Researcher: One histidine near the target's C-terminal end sits where all three CDR loops of our nanobody meet. The target is a DUF3368 domain-containing protein from Hydrogenothermaceae. Here are the two starting chains, numbered sequentially from the first residue shown.
Target: MRKVVSNTTPILSFIKLNRIDILEKIYERILIPEAVFGEIQEGKNKYYIDISKEPWIEILKVENRKILEQLEKELDKGEAEAIALSLELPADLLLIDEKLGRRIAEEKGIKISGTIGILIKAKKQGIIKEVKPFIYELIEKGNYYEESFIKLILQHTGEM
Starting nanobody: DVQLVESGGGLVQPGGSLRLSCAASGDDPVFISMGWYRQAPGKQRELVATITLDGSTNYADSVKGRFTISRDNAKNTVYLQMNSLRPEDTAVYYCNAKEFGAQGDITDYWGQGTLVTVSS

Computed backbone of the complex, before any changes:
Amino acid sequence: MRKVVSNTTPILSFIKLNRIDILEKIYERILIPEAVFGEIQEGKNKYYIDISKEPWIEILKVENRKILEQLEKELDKGEAEAIALSLELPADLLLIDEKLGRRIAEEKGIKISGTIGILIKAKKQGIIKEVKPFIYELIEKGNYYEESFIKLILQHTGEM
Amino acid sequence: DVQLVESGGGLVQPGGSLRLSCAASGDDPVFISMGWYRQAPGKQRELVATITLDGSTNYADSVKGRFTISRDNAKNTVYLQMNSLRPEDTAVYYCNAKEFGAQGDITDYWGQGTLVTVSS
């Protein structure tokens, strides 16, 4: 069906919100490469959950080592595997927040989204009523967003 | 691979009405806001109306009370109901939609335009 791959940061953001259910409700199934799984599980701290217990998250191995090796020259292992897996399947969508990773994915023709786009989609689908409280919770929990960008988002959602 | 396609333009007499539609094609785009702009010959493109994801609207002063913007989020479609049309409303009308990404990623999508002519 629809193949949605995720990098580490979008999943961690929804773990911080205690709302990984949003990802399941929107995408039904998310595919992550082994490196992304390892990064999520390695980060045992305040916001840890064991994502191996989520049957809607599937862990896949990247088979194309040549492409992976090229990507690793510029990207960390999680990003490189997420992009490589997206090319290999191919993925219908890649969830990724990092600027360089997003640019490289787009150059390779991969459709992308990220944490803010997911929240906007959740609001559009009626899964959440407002984006504003989620953005501020992420800021409290260590995410950084430019204030002018937050204002622009909220103006266009109608929450300002 | 998002494309916006306007329709509903045409020739109408002063005082008449038209309804413009703009449908998005592509793989499940998520637009945060949508709007209508217009450009008359020899003039700069100007804002006509915008609508937020929540449905809040903003209108140029020149069209307030005569034009109504609305959207159907399920169909990714935005509409402009134009009533009490005047010759000065003659322009090519362009659909706009915004998609927001992670941080600072804003993509504007524009349609090709639909001509509205108001003439006796």
What surrounds that histidine?

Modeller: It is H156 of the target. In the starting model, binder residues I32, S33, T52, L53, K98 and F100 all touch it. On one side lie the target's greasy residues I120, F149, L152 and I153; on another, its lysines K121, K123 and K124. Keep in mind that the structures and the binding effects alike are computed, read from how a structure prediction model scores the interface; none is measured.

Researcher: Start with CDR2. The binder's D54 forms a salt bridge with target K123 and a backbone-to-backbone hydrogen bond with T157, though it also sits near the like-charged E159. Say we engineer D54->A into the binder. Gain, loss, or no real change in predicted binding?

Modeller: A loss, and a large one by prediction. The mutant no longer settles into a clear placement on the target, so there are no new contacts to read. Alanine has no charge to offer K123, which is probably part of the problem. The starting design remains the incumbent.

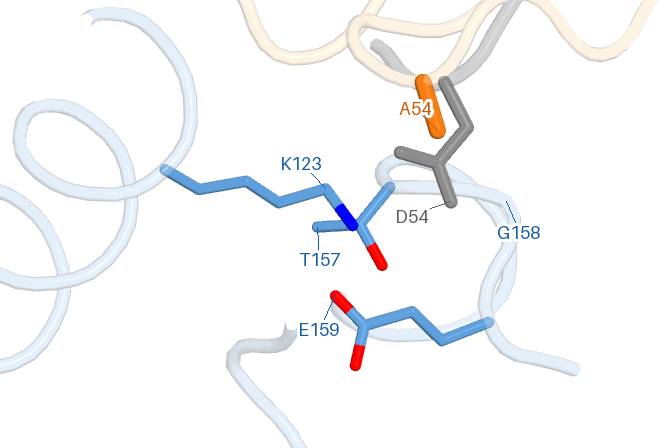
D54->A laid onto the earlier design's pose, with the old side chain in gray, the new one in orange and target residues K123, T157, G158 and E159 in blue. Each close-up shows one of several predicted models, with close polar atoms joined by dashes; only those that persist from model to model count as bonds in the text.

Researcher: Next, a triple mutant: I32->L in CDR1, with A102->G and I106->L in CDR3. I32 touches target I120, I153, H156 and T157; A102 rests on R102; I106 meets F149. Does this leave the predicted affinity intact?

Modeller: No, the predicted affinity increases, and this mutant becomes the incumbent. L32 keeps I120 and H156 but gives up I153 and T157. G102 has little contact with R102, while L106 now reaches L152 and H156. The unchanged F100 also shifts, gaining I116, G117 and I120 while leaving L152 and H156. Leucine at 106 may simply suit its new greasy neighbour, but the three substitutions came together, so none can be credited alone.

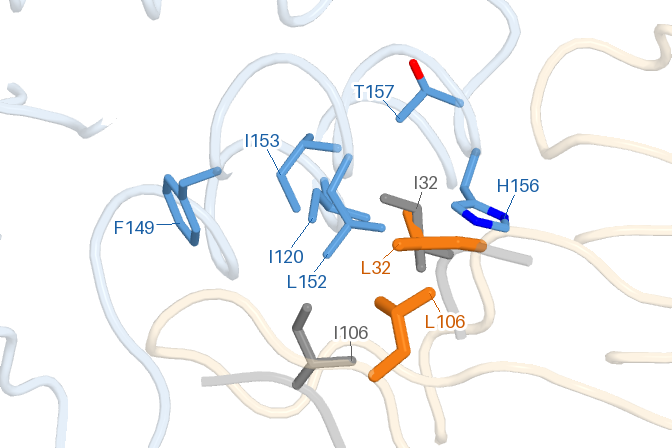
I32->L and I106->L beside target residues I120, F149, L152, I153, H156 and T157.

Researcher: Now F100->I in CDR3. In the incumbent, F100 lies against target I116, G117, I120, F149 and I153. Does the substitution help or hurt?

Modeller: It helps, by prediction, and it is carried forward. I100 still meets I116, F149 and I153, but no longer G117 or I120. A smaller aliphatic side chain is still at home among greasy residues, which explains why it is tolerated. The contact list, being shorter, doesn't explain why it is better.

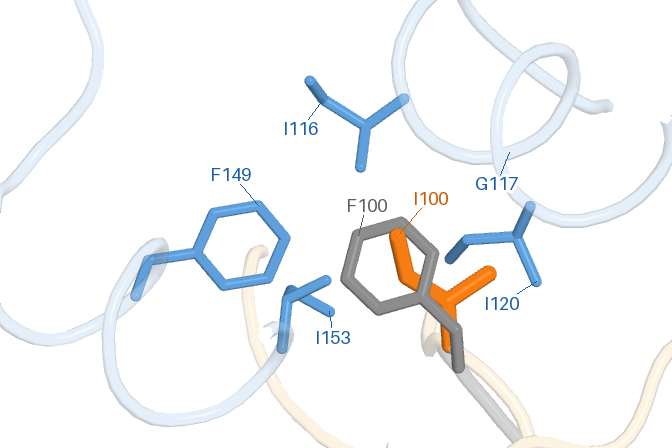
F100->I beside target residues I116, G117, I120, F149 and I153.

Researcher: L106 now touches target L152 and H156. Say what L106->K does to the interaction with the target.

Modeller: It is predicted to loosen it greatly; the model finds no dependable way to dock this mutant. Lysine swaps a greasy side chain for a charged one beside L152, a likely mismatch. The incumbent stays.

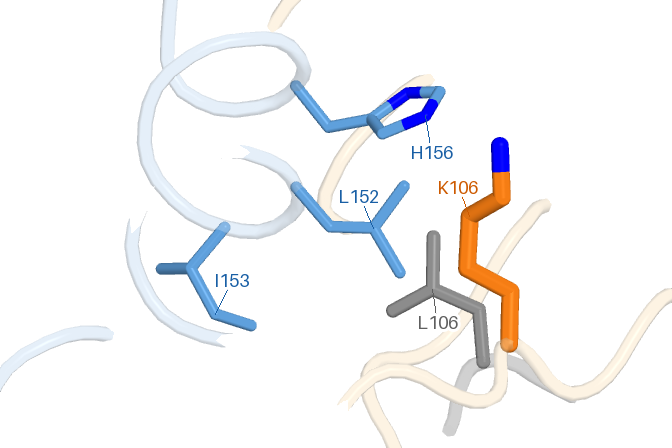
L106->K laid onto the earlier design's pose, beside target residues L152, I153 and H156.

Researcher: In CDR2, L53 packs against target K123, K124 and T157, and its backbone hydrogen-bonds with the backbone of H156. Is the L53->H variant better, worse, or the same as the incumbent for predicted binding?

Modeller: Much worse, by prediction, again without a trustworthy pose. Histidine is more polar than leucine, so it probably makes a poorer greasy contact with the long carbon chains of those lysines. L53 is kept.

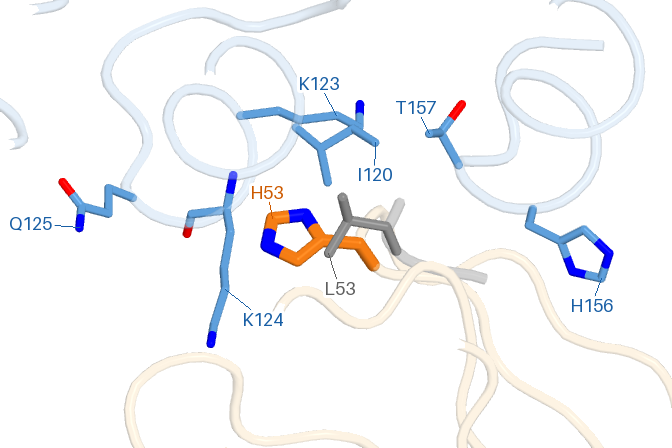
L53->H laid onto the earlier design's pose, beside target residues I120, K123, K124, Q125, H156 and T157.

Researcher: Another triple: D27->V, I100->G and G102->A. D27 packs on target K111 and hydrogen-bonds to it through its own backbone. I100 touches I116, F149 and I153, and the backbone of G102 hydrogen-bonds to R102. Does this compromise predicted binding relative to the incumbent?

Modeller: Yes, severely, and the interface can't be placed with confidence. Glycine at 100 has no side chain to fill the greasy patch, a plausible contributor. Still, the trial can't separate the three, and the incumbent is unchanged.

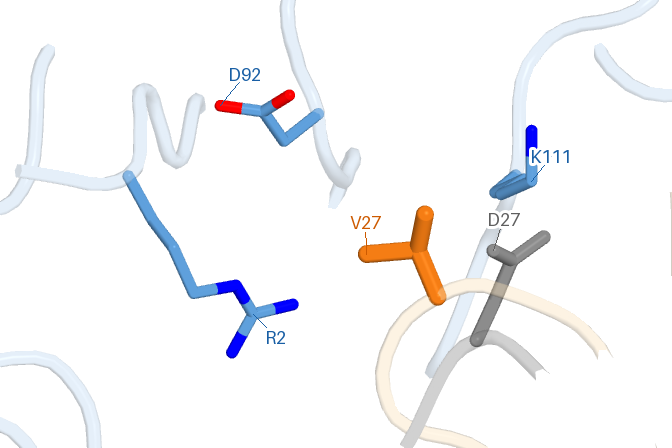
D27->V beside target residues R2, D92 and K111.

Researcher: Say we engineer V30->L, S33->D and G102->D into the binder. V30 packs on target I120 and K121, S33 packs on and hydrogen-bonds to H156, and G102 keeps its backbone bond to R102. Gain, loss, or no real change in prediction?

Modeller: A large predicted loss, with no clear pose. Two new acids change the local charge considerably, but nothing here shows which substitution does the damage. We keep the incumbent.

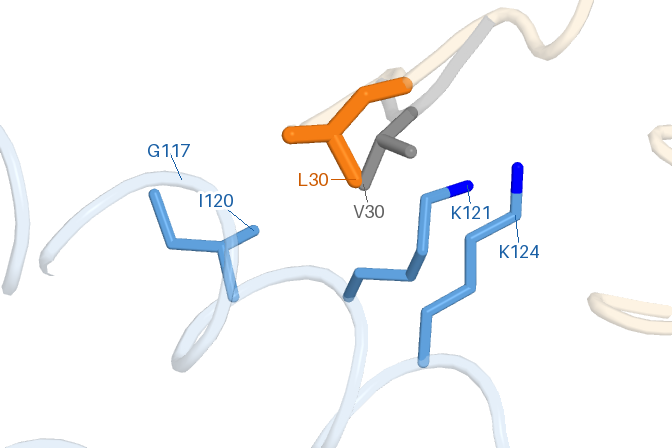
V30->L beside target residues G117, I120, K121 and K124.

Researcher: Then D28->Y, L53->D and D54->L together. D28 forms salt bridges with target R2 and K121; L53 has its contacts with K123, K124, T157 and H156; D54 packs on G158 and holds T157 backbone to backbone. Does the predicted affinity stay intact?

Modeller: No, it drops sharply, and the binding mode dissolves. The mutant removes acids at 28 and 54, close to a lysine-rich edge, and puts one at 53, where a greasy residue had been. That rearrangement of charge is a reasonable suspect, though the shares can't be divided. The incumbent holds.

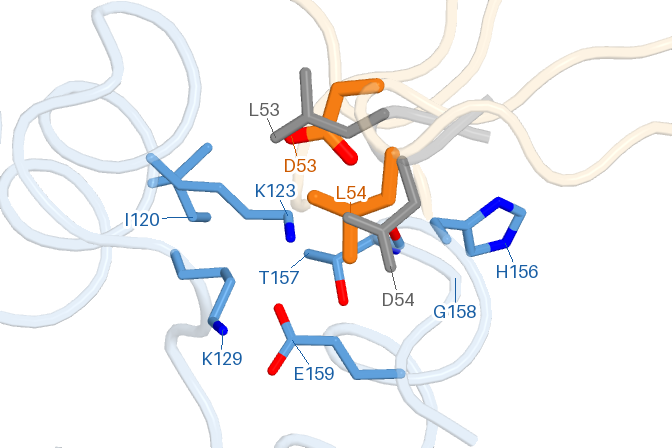
L53->D and D54->L laid onto the earlier design's pose, beside target residues I120, K123, K129, H156, T157, G158 and E159.

Researcher: Take D54 by itself again, with those same contacts to T157 and G158. Does D54->Y help or hurt?

Modeller: It hurts badly, by prediction, and no convincing pose emerges. Like alanine earlier, tyrosine lacks the acid's negative charge, so size alone doesn't rescue the position. The aspartate stays.

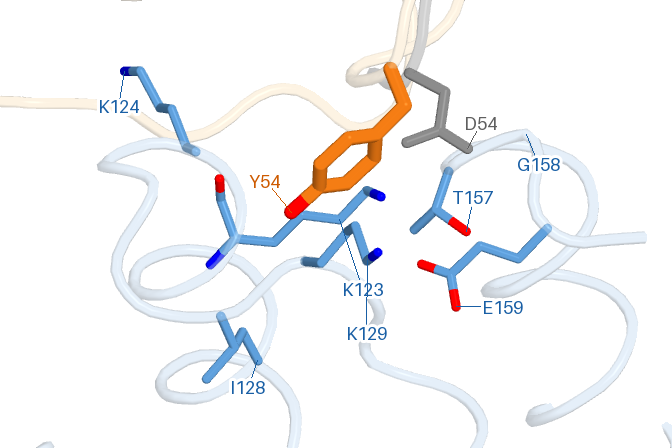
D54->Y laid onto the earlier design's pose, beside target residues K123, K124, I128, K129, T157, G158 and E159.

Researcher: Three in CDR3: K98->H, I100->W and L106->N. K98 packs on target H156, I100 on I116, F149 and I153, and L106 on L152 and H156. Say what they do to the interaction.

Modeller: They are predicted to loosen it greatly, leaving no defined interface. Asparagine is polar where leucine met L152, and tryptophan is much bulkier than isoleucine. Either could matter, but the trial doesn't isolate them. The incumbent remains.

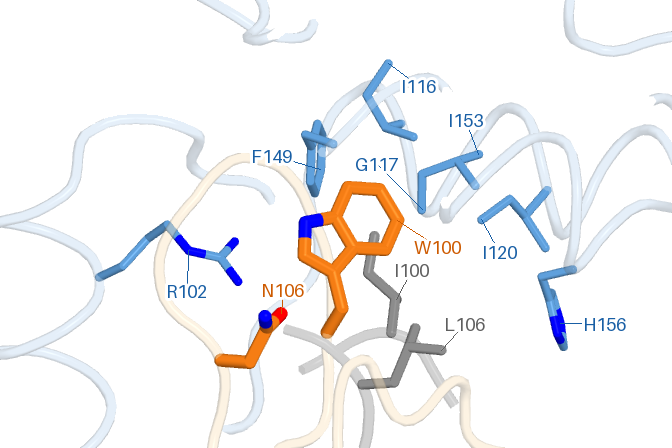
I100->W and L106->N beside target residues R102, I116, G117, I120, F149, I153 and H156.

Researcher: A small one: T52->S in CDR2. T52 packs on target H156 and G158. Is this variant predicted to be better, worse, or the same as the incumbent?

Modeller: Much worse. This time there is a pose to read, and it has shifted. S52 keeps H156 but loses G158, S33 loses H156 altogether, and P29 loses its backbone bond to K124. D27 now lies near the like-charged D92, though its backbone bonds to R2, and the side chain of D54 bonds to the backbone of G158. Serine lacks threonine's methyl group, which may cost the G158 contact; why so small a cut moves the whole pose is unclear. T52 is retained.

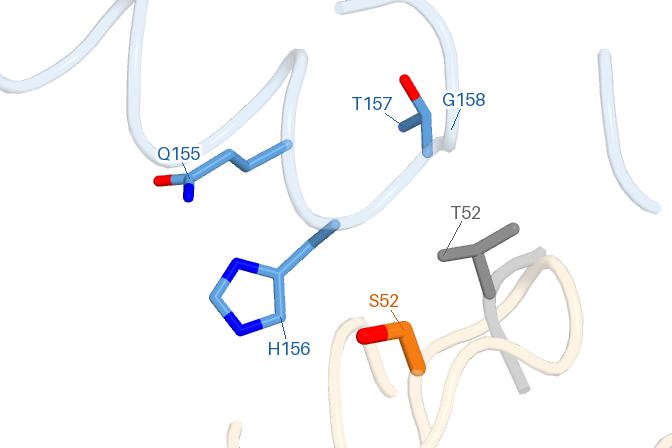
T52->S beside target residues Q155, H156, T157 and G158.

Researcher: Back to L53, still on K123, K124 and T157 with its backbone bond to H156. Does L53->M compromise predicted binding relative to the incumbent?

Modeller: No, it's a predicted improvement, and it becomes the incumbent. M53 keeps every one of those contacts and adds I120. Elsewhere, D28 gains a salt bridge with K124, V30 touches K124 and I100 touches G117, while D54 leaves G158 and N73 leaves K124. Methionine is long, flexible and greasy, which probably lets it reach I120 without giving up the lysines.

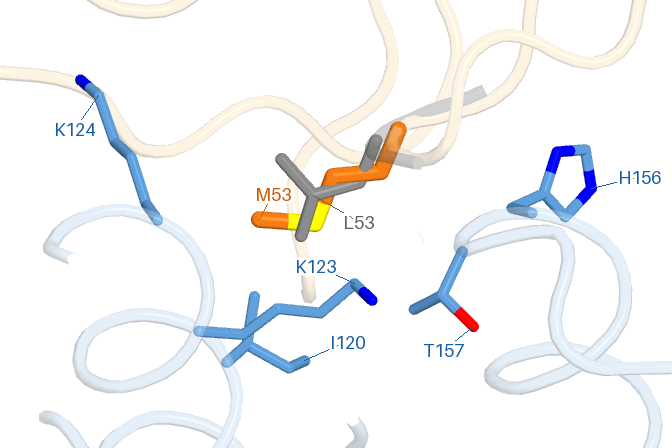
L53->M beside target residues I120, K123, K124, H156 and T157.

Researcher: Say we engineer S33->A, D54->I and L106->S. S33 bonds to H156; D54 now pairs with K123 as well as holding T157; L106 packs on L152 and H156. Gain, loss, or no real change?

Modeller: A large predicted loss, and the pose is gone. The mutant gives up S33's hydroxyl, D54's charge and L106's greasy bulk at once. Losing the charge agrees with the single substitutions at 54, but the other two remain unresolved. The incumbent stands.

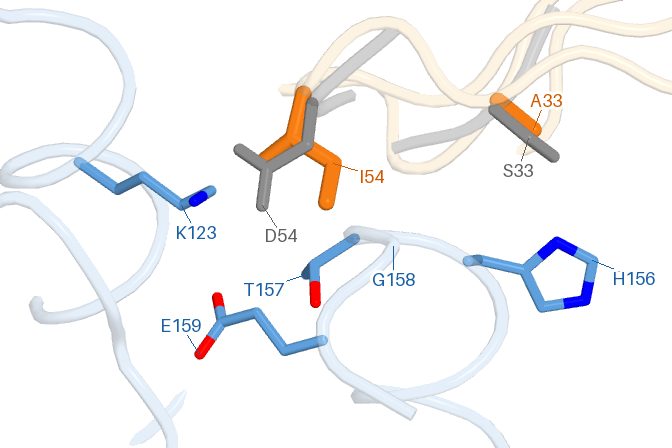
S33->A and D54->I laid onto the earlier design's pose, beside target residues K123, H156, T157, G158 and E159.

Researcher: Now V30->D, G102->L and L106->Q. V30 packs on target I120, K121 and K124, G102's backbone bonds to R102, and L106 is as before. Is the predicted affinity intact?

Modeller: No, it drops steeply, with no reliable placement. Glutamine is polar where L152 had a greasy partner, a likely handicap, but the blame can't be apportioned. Nothing is carried forward.

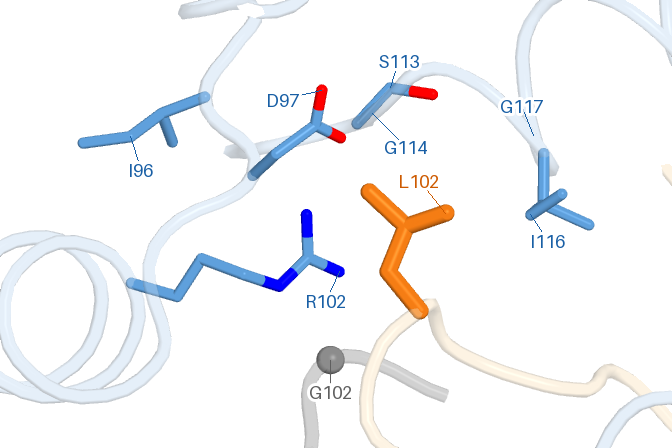
G102->L laid onto the earlier design's pose, beside target residues I96, D97, R102, S113, G114, I116 and G117.

Researcher: And S33->L, M53->E and L106->Y? S33 bonds to H156, M53 covers I120, K123, K124 and T157, and L106 touches L152 and H156. Help or hurt?

Modeller: They hurt badly, by prediction, and the docking is lost. Glutamate could attract the lysines, yet it is a poor match for I120; that may contribute, alongside two other untested changes. The incumbent is kept.

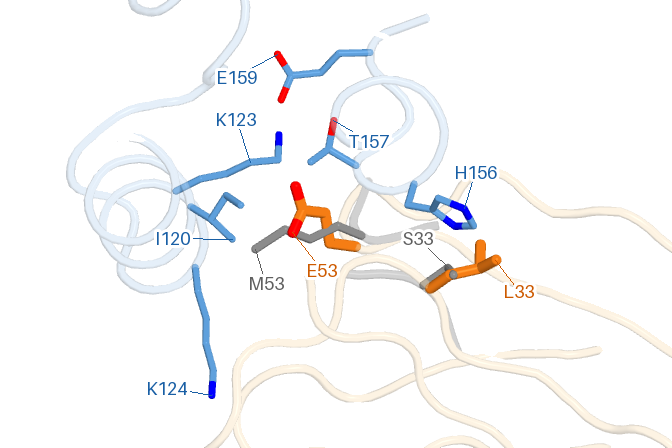
S33->L and M53->E laid onto the earlier design's pose, beside target residues I120, K123, K124, H156, T157 and E159.

Researcher: So which design finishes best?

Modeller: The L53->M mutant, which also carries I32->L, F100->I, A102->G and I106->L. It is predicted to bind far better than the starting design.
Final nanobody: DVQLVESGGGLVQPGGSLRLSCAASGDDPVFLSMGWYRQAPGKQRELVATITMDGSTNYADSVKGRFTISRDNAKNTVYLQMNSLRPEDTAVYYCNAKEIGGQGDLTDYWGQGTLVTVSS

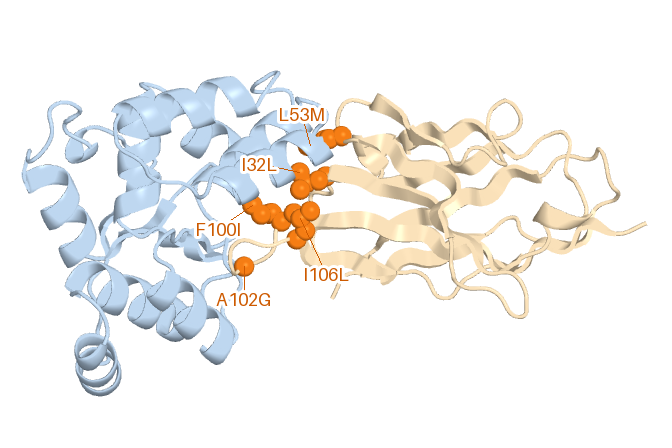
The whole final complex, with the target in pale blue, the binder in pale orange and the side chains that differ from the start as orange spheres.

Researcher: What does this target want from a binder?

Modeller: The predictions favor an acid at binder position 54, facing K123: alanine and tyrosine each fail alone there. At 53 they favor a long, greasy side chain over the lysines and I120, with methionine ahead of leucine and histidine far behind; acids there failed only in company. Position 52 wants threonine, since even serine is costly.

In CDR3, isoleucine at 100 beats phenylalanine against I116, F149 and I153. Leucine suits 106, near L152 and H156. Lysine fails there alone, and the polar or aromatic replacements failed only alongside other changes.

Other advice is more tentative. Keeping S33 against H156, V30 by I120, the acids at 27 and 28 near the basic residues, and glycine at 102 is sensible, but changes there were only tried in groups. Leucine at 32 likewise arrived in a group. Above all, avoid removing the acid at 54 or putting a charge at 106.